Interviewer: This site on bacterial holo-[acyl-carrier-protein] synthase combines an arginine-rich helix, a hydrophobic patch and several acidic side chains. How does a nanobody accommodate all three? Both chains are numbered sequentially, without an antibody numbering scheme.

Target: MPVVGVGTDVADVARFARLLERGGQRFLERWFRPTEVEWLNTKKARARHTAAQFAAKEAALKAVRVPDLGPVRWREIEITHGLHGSPGVVVHGSVRELADAAGVSDFHLALWHDDRVATATVVAVSEPARQLP

Starting binder: QVQLQESGGGLVQAGGSLRLSCTASGRTFSDLSMGWFRQAPGKEREFVATVLWDGDDPDYADSVKGRFTISRDNAKNTVYLQMNSLKPEDTAVYYCAAGWTPGSKYPSKYRYWGQGTQVTVSS

Backbone model:
């Protein structure tokens, strides 16, 4: 599958811990879809996972390589957890339109985090040229 | 797009104080995290301070903690850097930065940058 772009990002876990302490569910709802909020609320180390999920959204946006769009609709970049908990990226709305225009058909996501930092790497790929029979 | 304009730089004696301002264009200032970075000649750009969109949770580089204060006035679309007890090593071009994510010490979190304002601290 041809690579359209690669994005990486890093987030400060302590900063997200303070954001969660201050804003609670309202903070999460600003950046995350209901399914993402529900998943995050199941985590004991919620700050680490929140930081990682946010870094993943940033990395995905970078991997699409779109120009400055103004305020990013962060809820349109969904981080999913599939079978066996593997992380993935699904884009919606205007972000999906931009990804489609850039030729992106799929995303691959890798995450890492500890108590200090969270990192994410996203590879955006296109469909092979032979998808037509 | 957001445009940023710094002001308030200048020449000041060591031990003195200076207040930088950065005014943002656009109606979305209250959605932005704001930060200050600086770059001395021959050095890489370094983090100075950051503050969230609502003025809360400021964070500072270790080299400026206790001396510098970041604040913002969302009604005026302006972020400030109050610099006290200035030292010659604080001499640099100071840049205002803005981003759509929770701000941090990482320059990559900031999408928009001002042109910079020179601060010179004489001994």
């Amino acid at each position: 599958m041809p690579v359209v772009g690669v994005g990486t990002d890093v987030a400060d876990v302590a900063r997200f811990a303070r954001l969660l302490e201050r804003g609670g569910q309202r903070f999460l709802e600003r950046w995350f879809r209901p399914t993402e909020v529900e998943w995050l609320n199941t985590k004991k180390a919620r700050a680490r996972h929140t930081a990682a999920q946010f870094a993943a959204k940033e990395a995905a946006l970078k991997a699409v390589r779109v120009p400055d769009l103004g305020p990013v609709r962060w809820r349109e970049i969904e981080i999913t957890h599939g079978l066996h908990g593997s992380p993935g990226v699904v884009v919606h709305g205007s972000v999906r339109e931009l990804a489609d225009a850039a030729g992106v058909s799929d995303f691959h996501l890798a995450l890492w985090h500890d108590d200090r930092v969270a990192t994410a790497t996203v590879v955006a790929v296109s469909e092979p040229a032979r998808q037509l029979p | 797009q957001v445009q940023l304009q710094e002001s308030g730089g200048g020449l000041v004696q060591a031990g003195g104080s200076l207040r930088l301002s950065c005014t943002a264009s656009g109606r979305t200032f209250s959605d932005l995290s704001m930060g200050w970075f600086r770059q001395a000649p021959g050095k890489e750009r370094e983090f100075v301070a950051t503050v969230l969109w609502d003025g809360d949770d400021p964070d500072y580089a270790d080299s400026v903690k206790g001396r510098f204060t970041i604040s913002r006035d969302n009604a005026k679309n302006t972020v400030y850097l109050q610099m006290n007890s200035l030292k010659p090593e604080d001499t640099a071009v100071y840049y205002c930065a803005a981003g759509w994510t929770p701000g941090s010490k990482y320059p990559s979190k900031y999408r928009y940058w001002g042109q910079g304002t020179q601060v010179t601290v004489s001994s």

Designer: Its CDR2 faces the arginines, while CDR3 reaches across the hydrophobic and acidic residues. Every structure and binding change here is computed from modelled interfaces, not measured. Each candidate is compared with the parent sequence, the best design so far.

Interviewer: The first candidate combines L52S and Y112S. Binder Leu52 rests against target Arg15 and Leu19, and binder Tyr112 contacts and hydrogen-bonds to target Asp68. Should it bind worse?

Designer: No, the prediction is about the same, so the parent stays. Ser52 hydrogen-bonds to target Arg15, while Ser112 loses steady contact. A salt bridge and a hydrogen bond disappear elsewhere, so the contacts don't readily explain the tie.

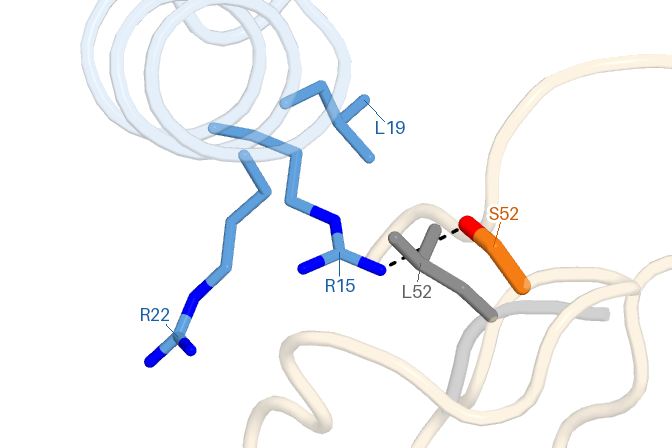
L52S near target Arg15, Leu19 and Arg22, with the old side chain gray, the new one orange and target residues blue. Throughout, dashed lines are the polar contacts of just the one model drawn; a bond that most other predictions lack is treated as absent in the text.

Interviewer: In CDR1, binder Asp31 only grazes target Arg30. How would you classify D31F?

Designer: Neutral in the model, and not kept. The ring settles against target Pro71, apparently adding too little to matter.

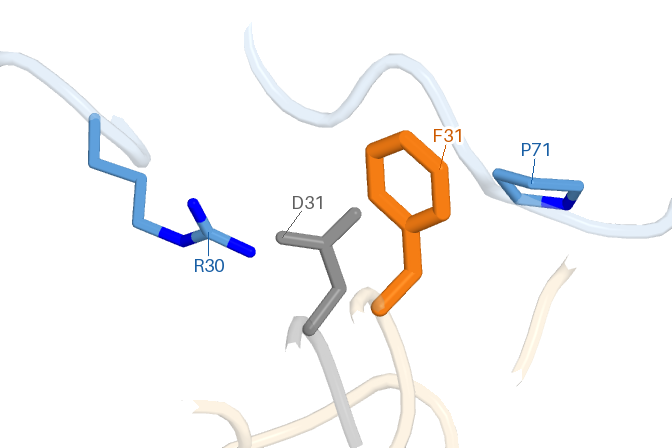
D31F with target Arg30 and Pro71.

Interviewer: Binder Thr101 sits against target Phe54, Glu58 and Trp74, hydrogen-bonding to the glutamate, while binder Tyr106 touches target Val10. How would T101K with Y106M change the interaction?

Designer: They are predicted to weaken it, and both are dropped. No reliable bound arrangement emerges. A long, charged lysine may fit poorly among those aromatics, but neither swap is isolated.

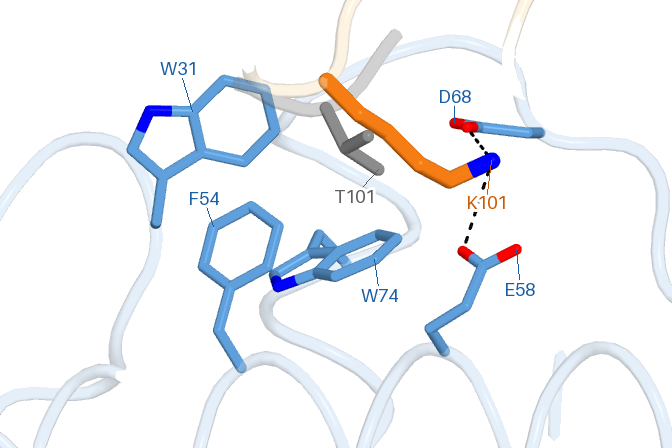
T101K with target Trp31, Phe54, Glu58, Asp68 and Trp74.

Interviewer: Binder Lys105, in CDR3, has no lasting target contact. Should K105Y bind worse than the parent?

Designer: No, it is expected to bind better, and becomes the parent sequence. The tyrosine lies against target Asp12 and Arg15, and CDR2's salt bridges rearrange. A neutral ring probably suits this mixed-charge surface better than a flexible cation.

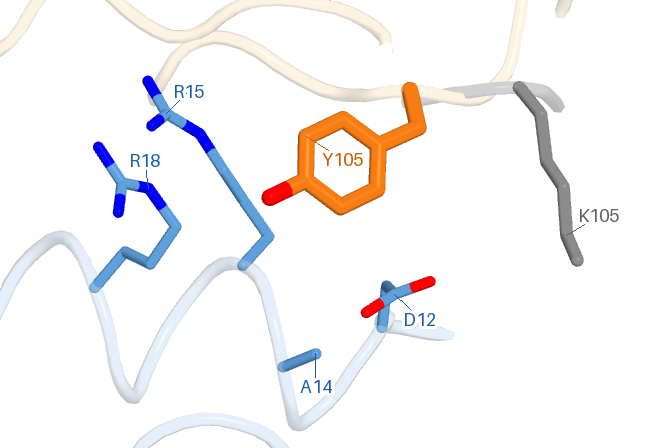
K105Y with target Asp12, Ala14, Arg15 and Arg18.

Interviewer: Binder Tyr106 now covers target Val10, Ala11 and Asp12. Is Y106F enhancing, reducing or neutral?

Designer: Neutral by prediction, so tyrosine stays. Phenylalanine covers the same residues, suggesting the hydroxyl is dispensable, though binder Trp100 loses contact with target Val72.

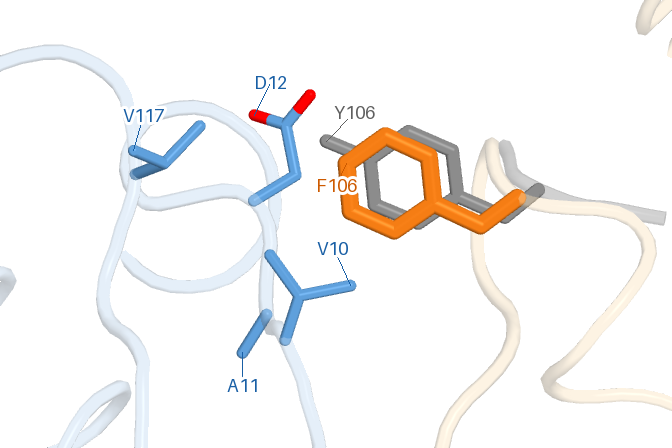
Y106F with target Val10, Ala11, Asp12 and Val117.

Interviewer: What would Y106L do at that same stretch of strand?

Designer: It likely wouldn't change predicted binding, and isn't kept. Leucine only brushes target Val10 and Asp12, so close packing here seems to contribute little.

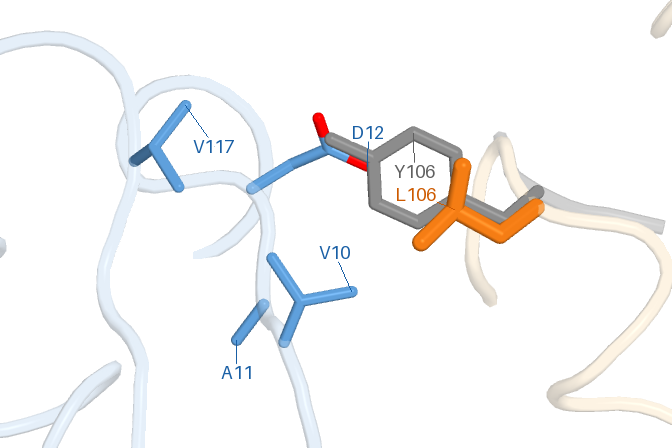
Y106L with target Val10, Ala11, Asp12 and Val117.

Interviewer: Binder Lys109 forms salt bridges with target Asp9 and Glu58 and hydrogen-bonds to the target's Val10 backbone. Should K109R bind worse?

Designer: Yes, far worse in the model, so lysine stays. The complex has no dependable predicted arrangement. Arginine keeps the charge, but its broad, flat guanidinium may not fit where a compact ammonium group reaches all those partners.

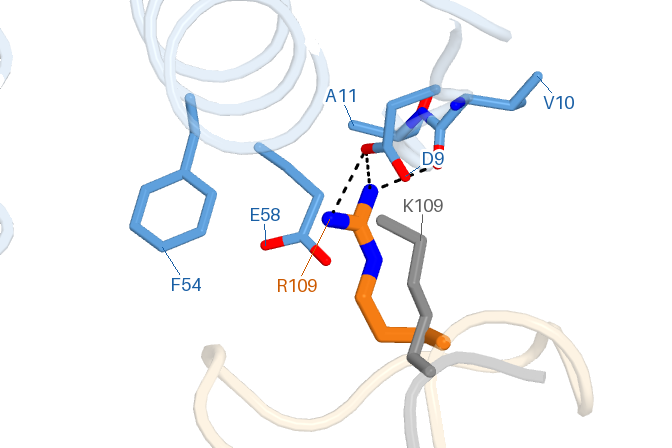
K109R with target Asp9, Val10, Ala11, Phe54 and Glu58.

Interviewer: In CDR2, the backbone of binder Pro58 hydrogen-bonds to target Arg22. Where do you place P58T?

Designer: As affinity-enhancing by prediction, and it joins the parent sequence. Threonine keeps the same bond, so the contacts don't explain the gain. Removing proline's constraint may let the loop settle.

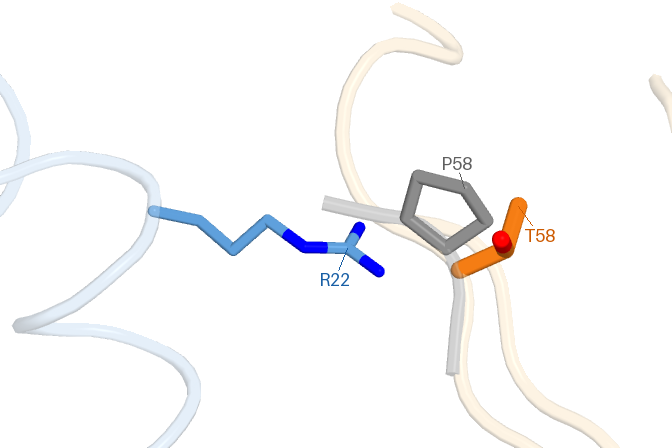
P58T with target Arg22.

Interviewer: Binder Ser30 makes no steady contact, and binder Tyr106 still covers target Val10 through Asp12. How would S30E with Y106F affect things?

Designer: Predicted binding hardly moves, and neither is kept. Glu30 finds no partner, and Phe106 again reproduces tyrosine's packing.

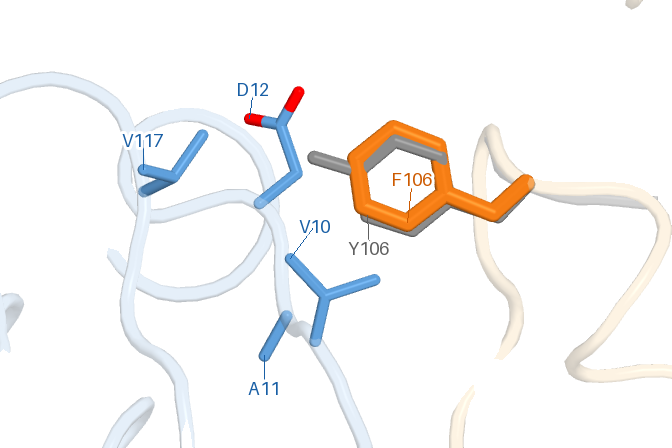
Y106F with target Val10, Ala11, Asp12 and Val117.

Interviewer: Binder Gly103 hydrogen-bonds through its backbone to target Arg15. Should G103T bind worse?

Designer: No, the model has it about level, so glycine stays. Threonine keeps that bond and adds another to the same arginine, while binder Pro102 gains contact with target Phe16. There seems to be room for a small side chain, but little reward.

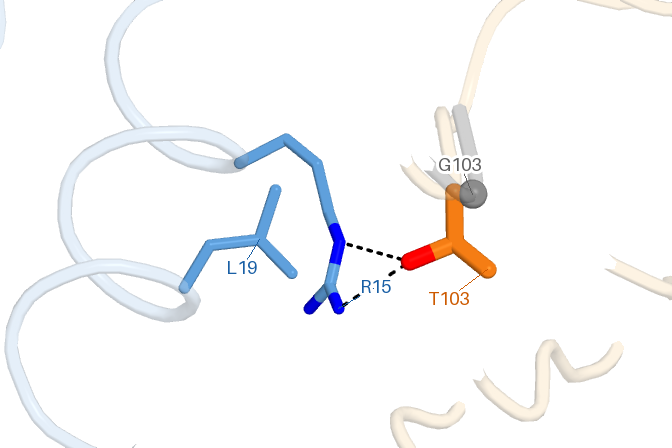
G103T with target Arg15 and Leu19.

Interviewer: Return to binder Lys109, held by target Asp9, Glu58 and the Val10 backbone. How do you classify K109S?

Designer: Affinity-reducing in the prediction, and discarded. Serine scarcely reaches target Glu58, the salt bridges vanish, and binder Thr58 and Trp100 lose contacts too. Taken with the arginine result, this suggests the site needs both lysine's charge and its shape.

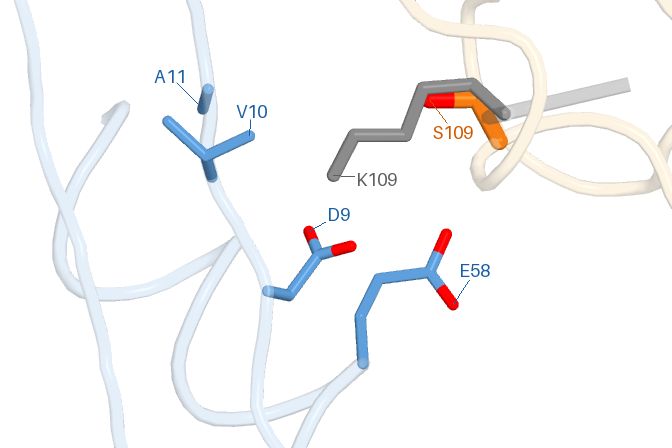
K109S with target Asp9, Val10, Ala11 and Glu58.

Interviewer: Binder Tyr105 lies against target Asp12 and Arg15. How would Y105D change the interaction?

Designer: It is expected to weaken it, so tyrosine stays. Aspartate gains a salt bridge to target Arg15 but sits close to target Asp12. Repulsion and the missing ring probably outweigh the new pairing.

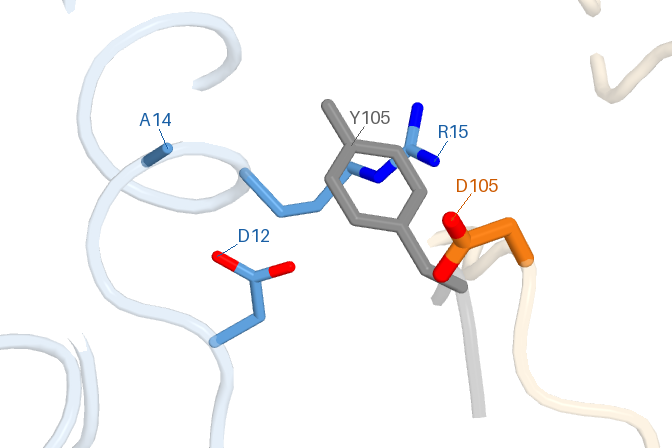
Y105D with target Asp12, Ala14 and Arg15.

Interviewer: Binder Asp31 skims target Arg30 and Pro71, while binder Trp53 presses on target Arg30 and Trp31. Should D31L with W53A bind worse?

Designer: No, it is predicted to bind far better, and becomes the parent sequence. Leu31 nestles against target Pro71, while Ala53 has no steady contact. Removing the bulky indole may let the loops seat better. Phe31 also reached that proline without benefit, but these swaps come together, so neither can take the credit.

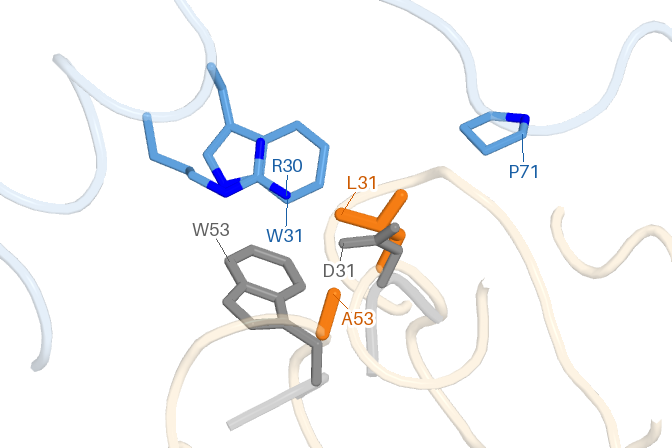
D31L and W53A with target Arg30, Trp31 and Pro71.

Interviewer: The backbones of binder Thr58 and Gly103 now hydrogen-bond to target Arg18 and Arg15, respectively. What class is T58F with G103K?

Designer: Affinity-reducing as modelled, so both are dropped. Phe58's backbone bonds to target Arg22 instead. Lys103 keeps its backbone bond and touches target Leu19, but brings positive charge near that same Arg22. Despite some new CDR3 contacts, binder Asp57 and Asp59 lose their bridges to target Arg15. Repulsion is plausible, though either swap could be responsible.

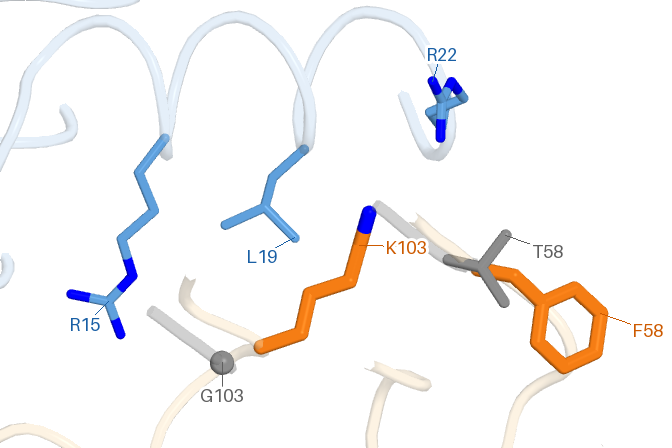
G103K and T58F with target Arg15, Leu19 and Arg22.

Interviewer: Binder Gly55 has no steady contact, and binder Thr101 rests on target Phe54 and Trp74. What would G55D with T101G do?

Designer: They should strengthen predicted binding, and both enter the parent sequence. Asp55 just reaches target Arg30, and Gly101 lightly touches target Trp31, Phe54 and Trp74. Binder Pro102 gains contact with target Leu19, and binder Tyr105 with target Ala14, while binder Asp57 trades target Arg15 for Arg18. A slimmer CDR3 or a more acidic CDR2 could account for the gain.

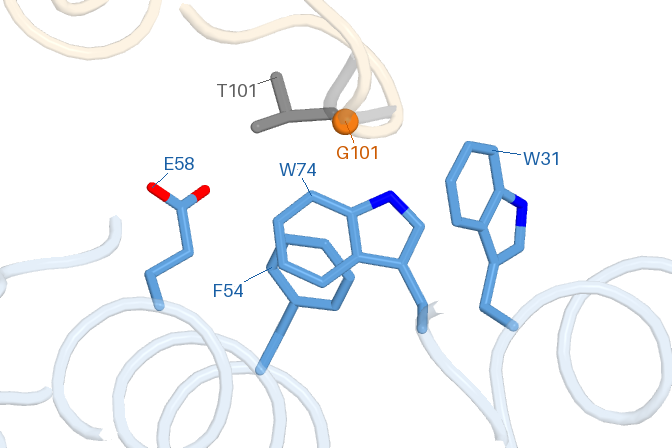
T101G with target Trp31, Phe54, Glu58 and Trp74.

Interviewer: Binder Tyr105 now spans target Asp12, Ala14 and Arg15. Should Y105W bind worse?

Designer: Yes, the prediction is worse, so tyrosine stays. Tryptophan touches the same residues, but binder Asp57 and Thr58 lose their bonds to target Arg18. The larger ring may nudge CDR2 out of place.

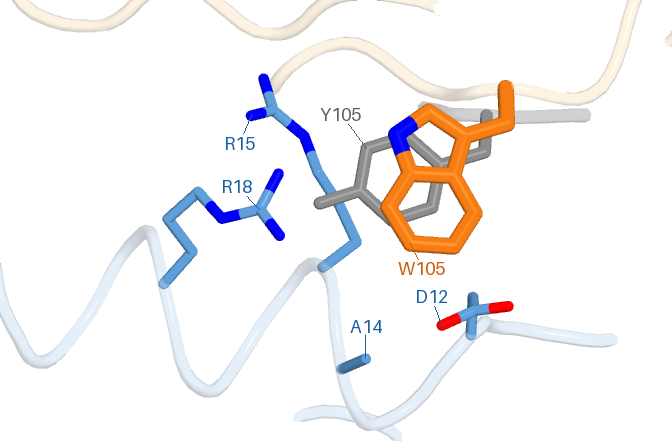
Y105W with target Asp12, Ala14, Arg15 and Arg18.

Interviewer: Which design comes out best overall?

Designer: The one carrying D31L, W53A, G55D, P58T, T101G and K105Y. It is predicted to bind far better than the start, with a confidently modelled interface.

Final binder: QVQLQESGGGLVQAGGSLRLSCTASGRTFSLLSMGWFRQAPGKEREFVATVLADDDDTDYADSVKGRFTISRDNAKNTVYLQMNSLKPEDTAVYYCAAGWGPGSYYPSKYRYWGQGTQVTVSS

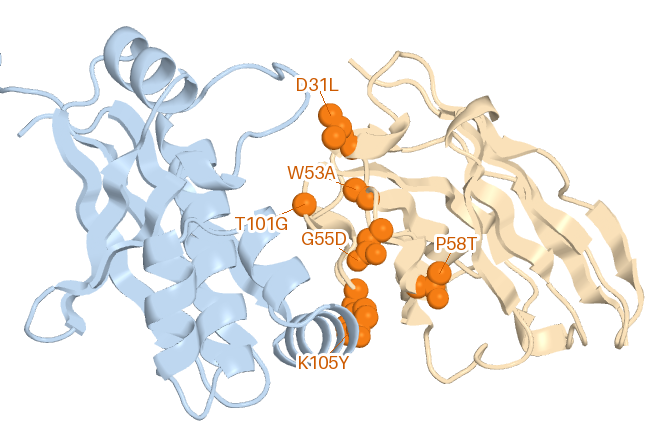
The whole final complex, with the target pale blue, the binder pale orange and side chains that differ from the start as orange spheres.

Interviewer: So what does this target want from a binder?

Designer: The predictions favor lysine at binder position 109, between target Asp9 and Glu58, and tyrosine at 105, across target Asp12, Ala14 and Arg15. Binder Asp57 and Asp59 meet the arginine-rich helix, with threonine preferred to proline between them. Binder Pro102 fills the hydrophobic patch around target Phe16, Trp31 and Phe54, and binder Trp100 lies along target Gly70 to Val72, although those roles rest on modelled contacts alone.

Leu31 with Ala53, and Asp55 with Gly101, are favored as pairs in the binder, while its position 106 accepts tyrosine, phenylalanine or leucine. The predictions argue against arginine or serine at 109, against charge or a larger ring at 105 and, less certainly, against lysine at 101 or 103.